Antibody Fv mutations against an HTH hxlR-type protein

The target is an HTH hxlR-type domain-containing protein from Bacteroidota: MRHTYHDIECCAAKVALDQISGKWKPIIIFHLSAGPRRFSELWREIPRVSKKVMLEQLRQLEAATLVERTVHNGFPPEVTYHLSGKGQQLAPILQQLEQWALTHIEGVVQIS

The starting Fv, with heavy chain (HC) and light chain (LC) each numbered sequentially: VH: QVQLVQSGAEVKKPGASVKVSCKASGYSFAYSRMSWVRQAPGQGLEWMGVIYGSGTANYAQKLQGRVTMTTDTSTSTAYMELRSLRSDDTAVYYCARQLFLGMDVWGQGTTVTVSS VL: DIQMTQSPSSLSASVGDRVTITCRASEDILYNLSWYQQKPGKAPKLLIYAADNLQTGVPSRFSGSGSGTDFTLTISSLQPEDFATYYCQQGWSGITFGQGTKLEIK

Nothing here is measured, as every structure and outcome comes from a structure prediction model.

Problem: How do LC L30R in CDR-L1 and LC G91S in CDR-L3 together affect the starting design?

Solution: Predicted affinity is about the same, so the starting design remains the current lead. Arginine rests against target Q88 as leucine does, and serine, like glycine, only grazes target S33, A34 and G35. HC N58 loses its hydrogen bond to target E45.

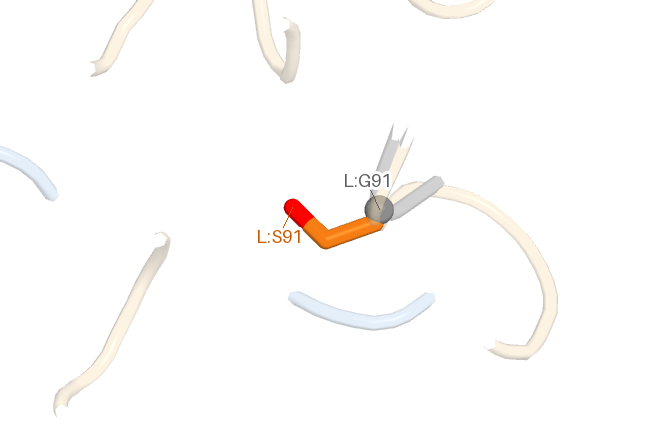
LC G91S is shown with the old residue gray and the new orange; target residues, blue in close-ups, are too distant to appear here. In every panel, a dashed line is a polar contact in that particular model; the text goes by what most predictions agree on, which may be fewer bonds.

Problem: What does LC Y31A, in CDR-L1, do?

Solution: It is computed to be neutral. Removing the ring ends the contact with target Q88, which suggests that this contact contributes little in the starting design.

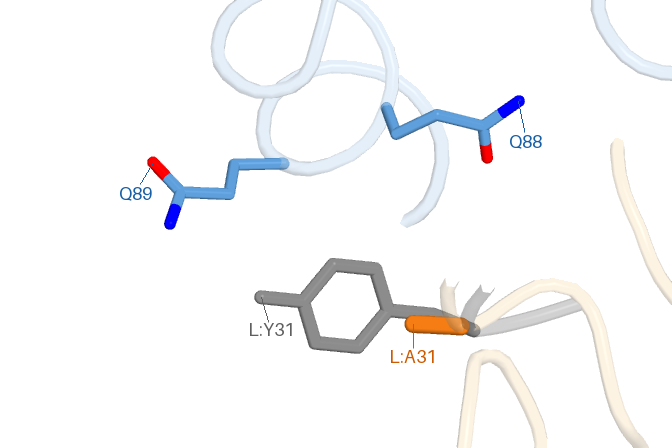
LC Y31A is shown with target Q88 and Q89.

Problem: How does a mutant with HC D104N in CDR-H3 and LC L30V fare?

Solution: It comes out behind in the prediction. In the current lead, HC D104 hydrogen-bonds to target Q99 and LC L30 touches target Q88. The mutant cannot be placed reliably, so its contacts are unknown, and neither mutation can be singled out.

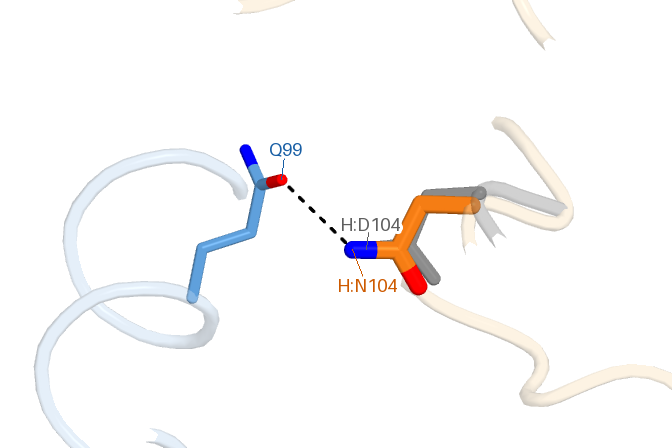
HC D104N is shown with target Q99.

Problem: What happens with LC G91Q?

Solution: Predicted affinity holds steady. Glutamine reaches far enough to lie against target A34, which glycine only skims, but the added contact brings no evident benefit.

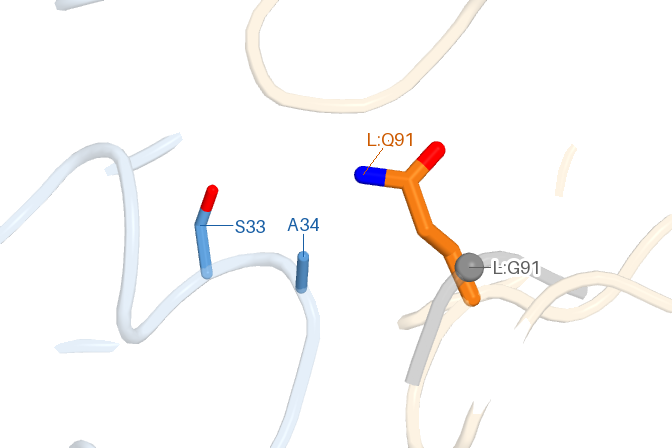
LC G91Q is shown with target S33 and A34.

Problem: What follows from HC L99P in CDR-H3 plus LC Y49F in the framework?

Solution: The mutant comes out about level in the prediction. Proline keeps leucine's contact with target Q95 but gives up E98 and Q99. Phenylalanine still covers target P92 and Q95 but lacks the hydroxyl that bonds to Q96. The Fv shifts, losing CDR-H1 contacts with target L102 and I105 while HC R33 and HC T56 gain hydrogen bonds, which may compensate.

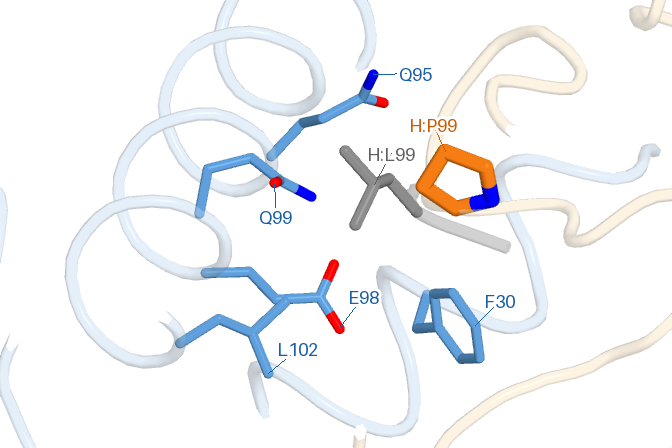
HC L99P is shown with target F30, Q95, E98, Q99 and L102.

Problem: How does LC G94A, in CDR-L3, compare with the current lead?

Solution: By the model, it is about as likely to bind. With or without the methyl group, this position only brushes target A34.

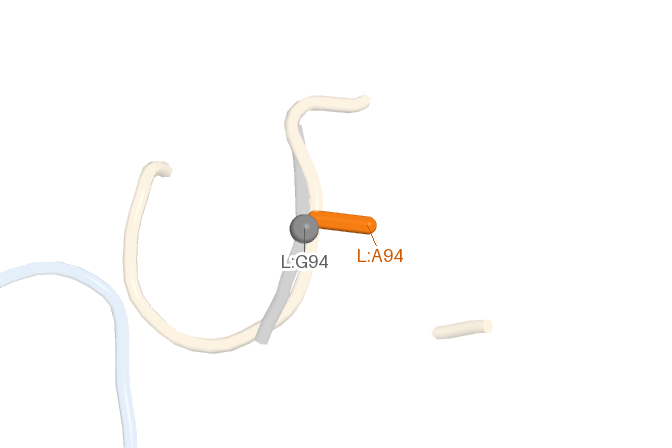
LC G94A is shown with no target residue near enough to draw.

Problem: What is the effect of HC D104H?

Solution: Predicted affinity hardly changes. Histidine loses aspartate's hydrogen bond to target Q99 and finds no lasting partner. The Fv shifts, giving up CDR-H1 contacts with target L102 and I105. New hydrogen bonds, from HC R33 to target F30 and S33 and from HC Y52 to target R37, may offset this.

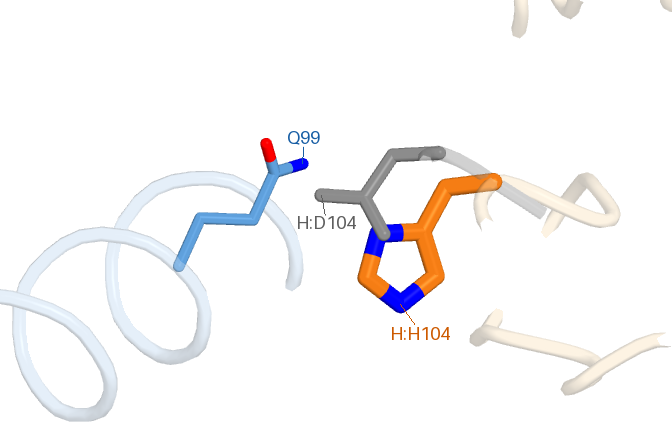
HC D104H is shown with target Q99.

Problem: What does HC F100S, in CDR-H3, do?

Solution: Predicted affinity decreases sharply. Phenylalanine nestles among target I29, F30, L94, Q95 and E98, all helical, and makes backbone hydrogen bonds to the last two. With serine, the model finds no convincing placement. A small polar side chain probably cannot cover this largely hydrophobic patch.

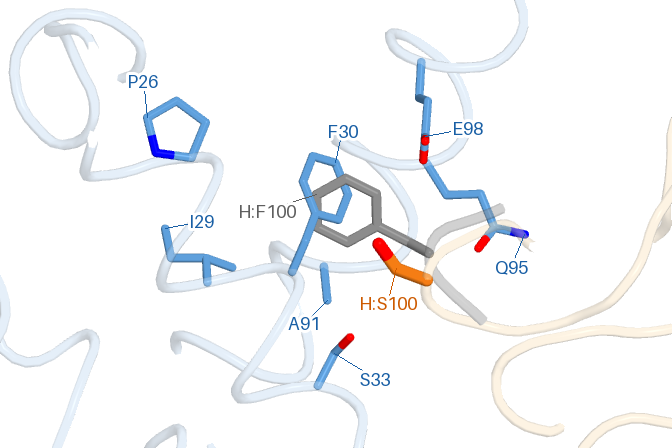
HC F100S is shown with target P26, I29, F30, S33, A91, Q95 and E98.

Problem: How do HC S32L in CDR-H1 and HC G102Y in CDR-H3 fare together?

Solution: The pair is computed to be strongly unfavorable. In the current lead, HC S32 grazes target L102, and the HC G102 backbone hydrogen-bonds to target Q95. The mutant has no dependable pose. Both mutations add bulk, and either could crowd the interface.

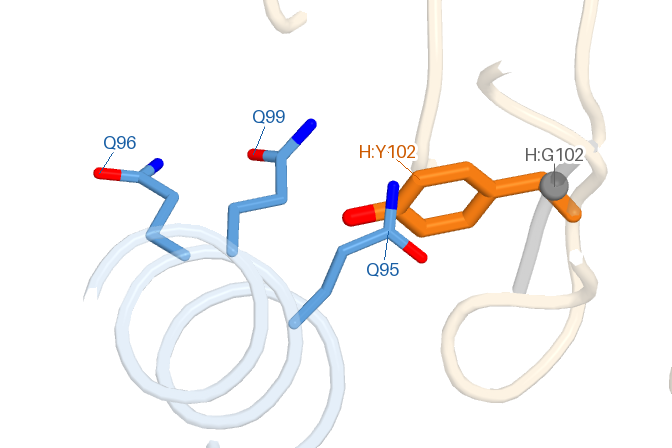
HC G102Y is laid onto the current lead's pose, with target Q95, Q96 and Q99.

Problem: What happens with HC G102L alone?

Solution: The mutant is far less likely to bind, by the model, and again cannot be placed with confidence. Both bulky replacements fit the inference that glycine's small size or backbone flexibility lets the loop approach target Q95.

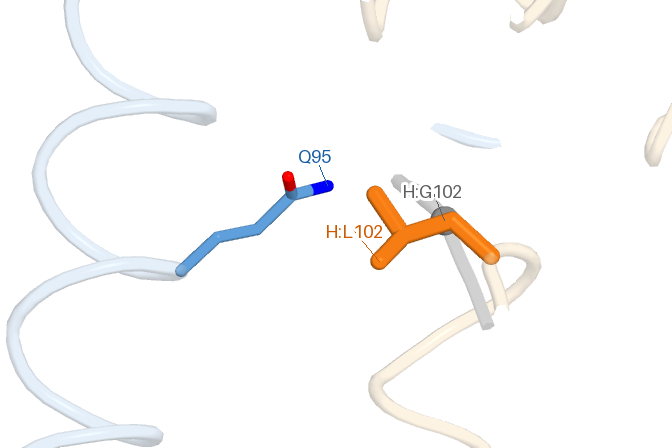
HC G102L is shown with target Q95.

Problem: What is the effect of HC L101F, in CDR-H3?

Solution: Predicted affinity increases greatly, and this mutant replaces the starting design as the current lead. Phenylalanine retains leucine's contacts with target A91 and P92 and the backbone hydrogen bond to Q95, and also presses against S33 and Q95. The broader ring probably fills the space between these helical segments better. That seems to outweigh losing the HC N58 bond to target E45 and some CDR-H3 contacts with target E98.

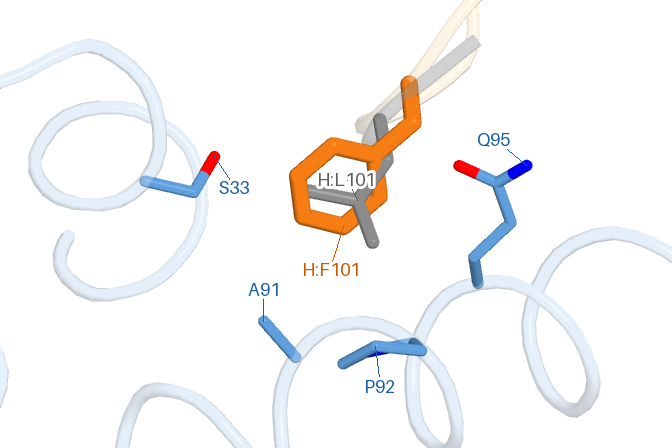
HC L101F is shown with target S33, A91, P92 and Q95.

Problem: How does LC L30Y compare with the current lead?

Solution: It comes out far behind in the prediction. Leucine now only brushes target Q88, whereas tyrosine settles against it, and hydrogen bonds to target G35 and G107 appear elsewhere. These gains do not explain the result.

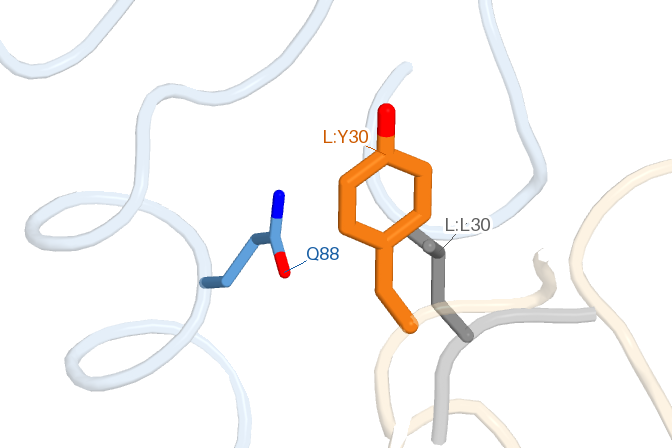
LC L30Y is shown with target Q88.

Problem: What does HC R97K, in CDR-H3, do?

Solution: It is computed to be highly unfavorable. Arginine lies against target L102, which lysine scarcely reaches. HC D104 also loses its bond to target Q99, and LC W92 its contact with target A34. Since the charge is preserved, arginine's length and flat guanidinium group are probably what matter.

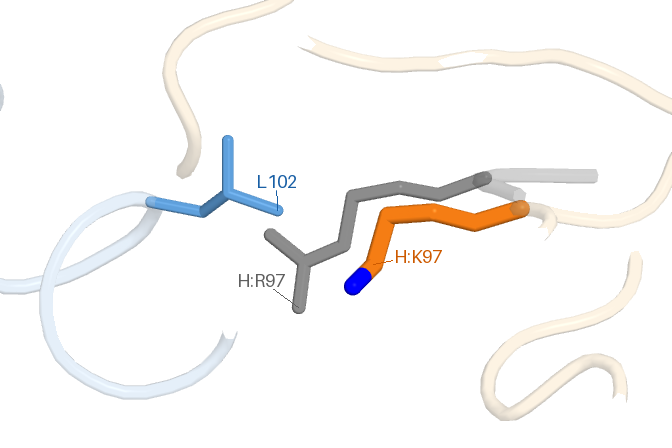
HC R97K is shown with target L102.

Problem: What follows from HC N58R in CDR-H2 plus LC Y49W?

Solution: The mutant comes out ahead in the prediction and becomes the current lead. Where asparagine has no stable partner, arginine forms a salt bridge with target E45, despite the like charge of target R37 nearby. Tryptophan trades tyrosine's hydrogen bond to target Q96 for broad contact across P92, Q95 and Q96. LC Y31 gains a hydrogen bond to target Q88, while HC D104 loses its bond to target Q99. Either mutation, or both, could account for the gain.

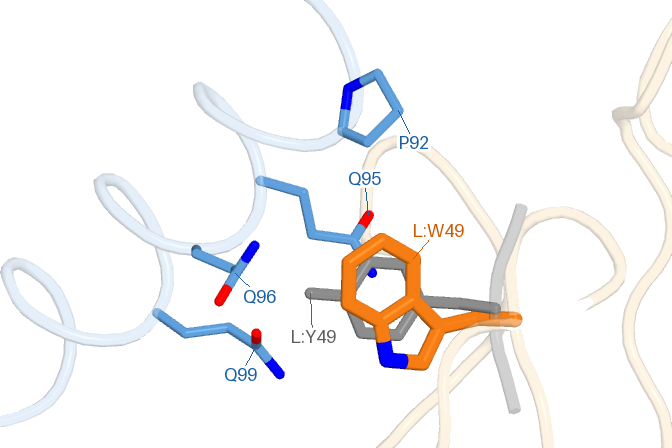
LC Y49W is shown with target P92, Q95, Q96 and Q99.

Problem: What happens with HC T56S, in CDR-H2?

Solution: Predicted affinity stays about level, and the current lead is kept. Threonine skims target R44, E45 and P47. Serine hydrogen-bonds to the E45 backbone and meets P47, without apparent advantage.

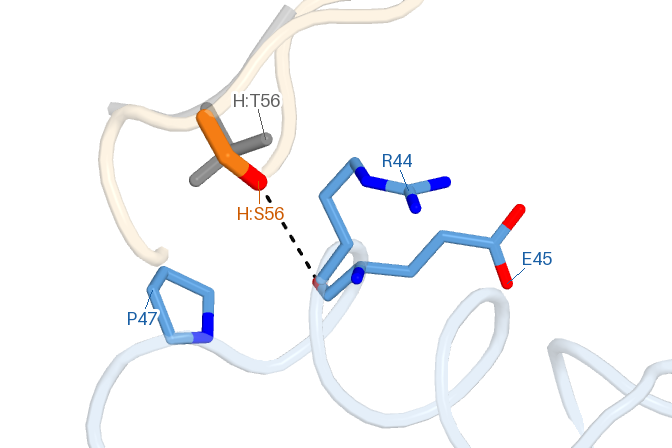
HC T56S is shown with target R44, E45 and P47.

Problem: How does HC Y52W in CDR-H2 fare alongside the reversion LC W49Y?

Solution: Predicted affinity decreases. Either ring at HC 52 contacts target F30 and H31. Tyrosine at LC 49 restores the hydrogen bond to target Q96 in place of packing, HC D104 regains target Q99, and LC Y31 loses its bond to target Q88. This fits a preference for tryptophan at LC 49, but HC Y52W could also be responsible.

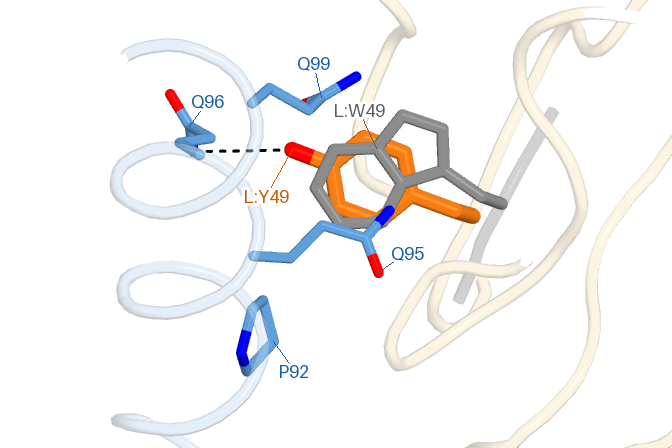
LC W49Y is shown with target P92, Q95, Q96 and Q99.

Problem: What is the combined effect of HC S28Y in CDR-H1 and HC F101D?

Solution: By the model, the mutant is much less likely to bind, and no trustworthy pose emerges. In the current lead, HC S28 hydrogen-bonds to the backbone of target L102 and I105, where tyrosine may not fit. Aspartate replaces the ring against target A91 and P92 with a charge that would be costly to bury. The two effects cannot be separated.

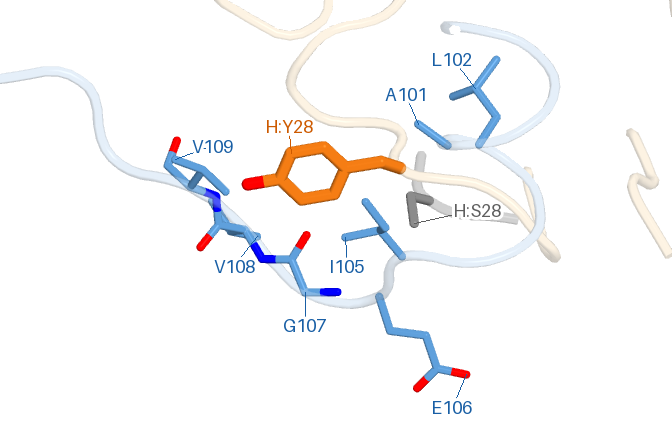
HC S28Y is laid onto the current lead's pose, with target A101, L102 and I105 through V109.

Problem: What do HC A30T in CDR-H1 and LC I29V in CDR-L1 do together?

Solution: They are computed to be neutral and are not kept. Threonine loses alanine's faint touch on target V108, and neither residue at LC 29 makes lasting contact with the target.

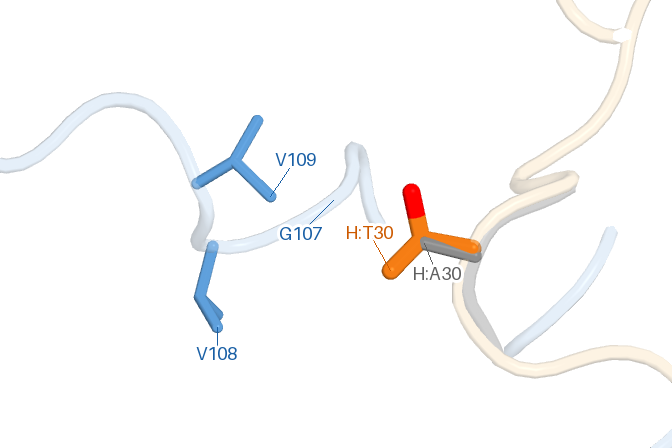
HC A30T is shown with target G107, V108 and V109.

The best design carries HC N58R, HC L101F and LC Y49W. It comes out far ahead of the start in the prediction, with moderate confidence in its modelled interface.

Its sequence is: VH: QVQLVQSGAEVKKPGASVKVSCKASGYSFAYSRMSWVRQAPGQGLEWMGVIYGSGTARYAQKLQGRVTMTTDTSTSTAYMELRSLRSDDTAVYYCARQLFFGMDVWGQGTTVTVSS VL: DIQMTQSPSSLSASVGDRVTITCRASEDILYNLSWYQQKPGKAPKLLIWAADNLQTGVPSRFSGSGSGTDFTLTISSLQPEDFATYYCQQGWSGITFGQGTKLEIK

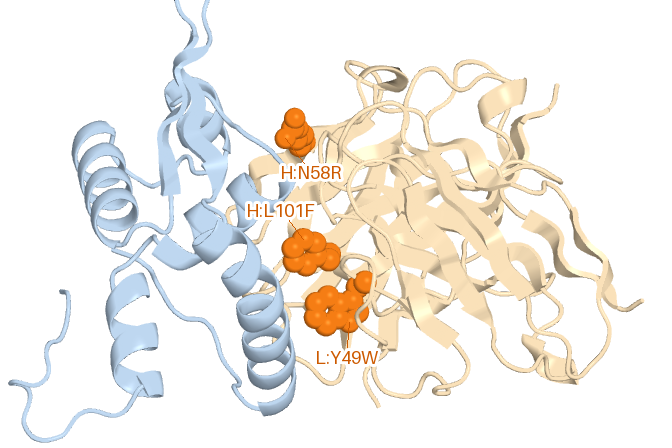
The final complex shows the target in pale blue and the binder in pale orange, with side chains that differ from the start as orange spheres.

The predictions favor an interface built on CDR-H3: phenylalanine at HC 100 against target I29, F30 and L94, another at HC 101 against target S33, A91, P92 and Q95, glycine at HC 102, and arginine at HC 97 beside target L102. They also favor, as a pair, arginine at HC 58 near target E45 and tryptophan at LC 49 across target P92, Q95 and Q96. Around these, HC S28 bonds to the target backbone, HC R33 pairs with target E98, and HC Y52 covers target F30 and H31, though none is mutated alone.

The predictions argue against a small polar residue at HC 100, bulk at HC 102, lysine at HC 97 and tyrosine at LC 30, and less certainly against a negative charge at HC 101. Extra contacts at LC 91 or HC 56 leave predicted affinity about where it is.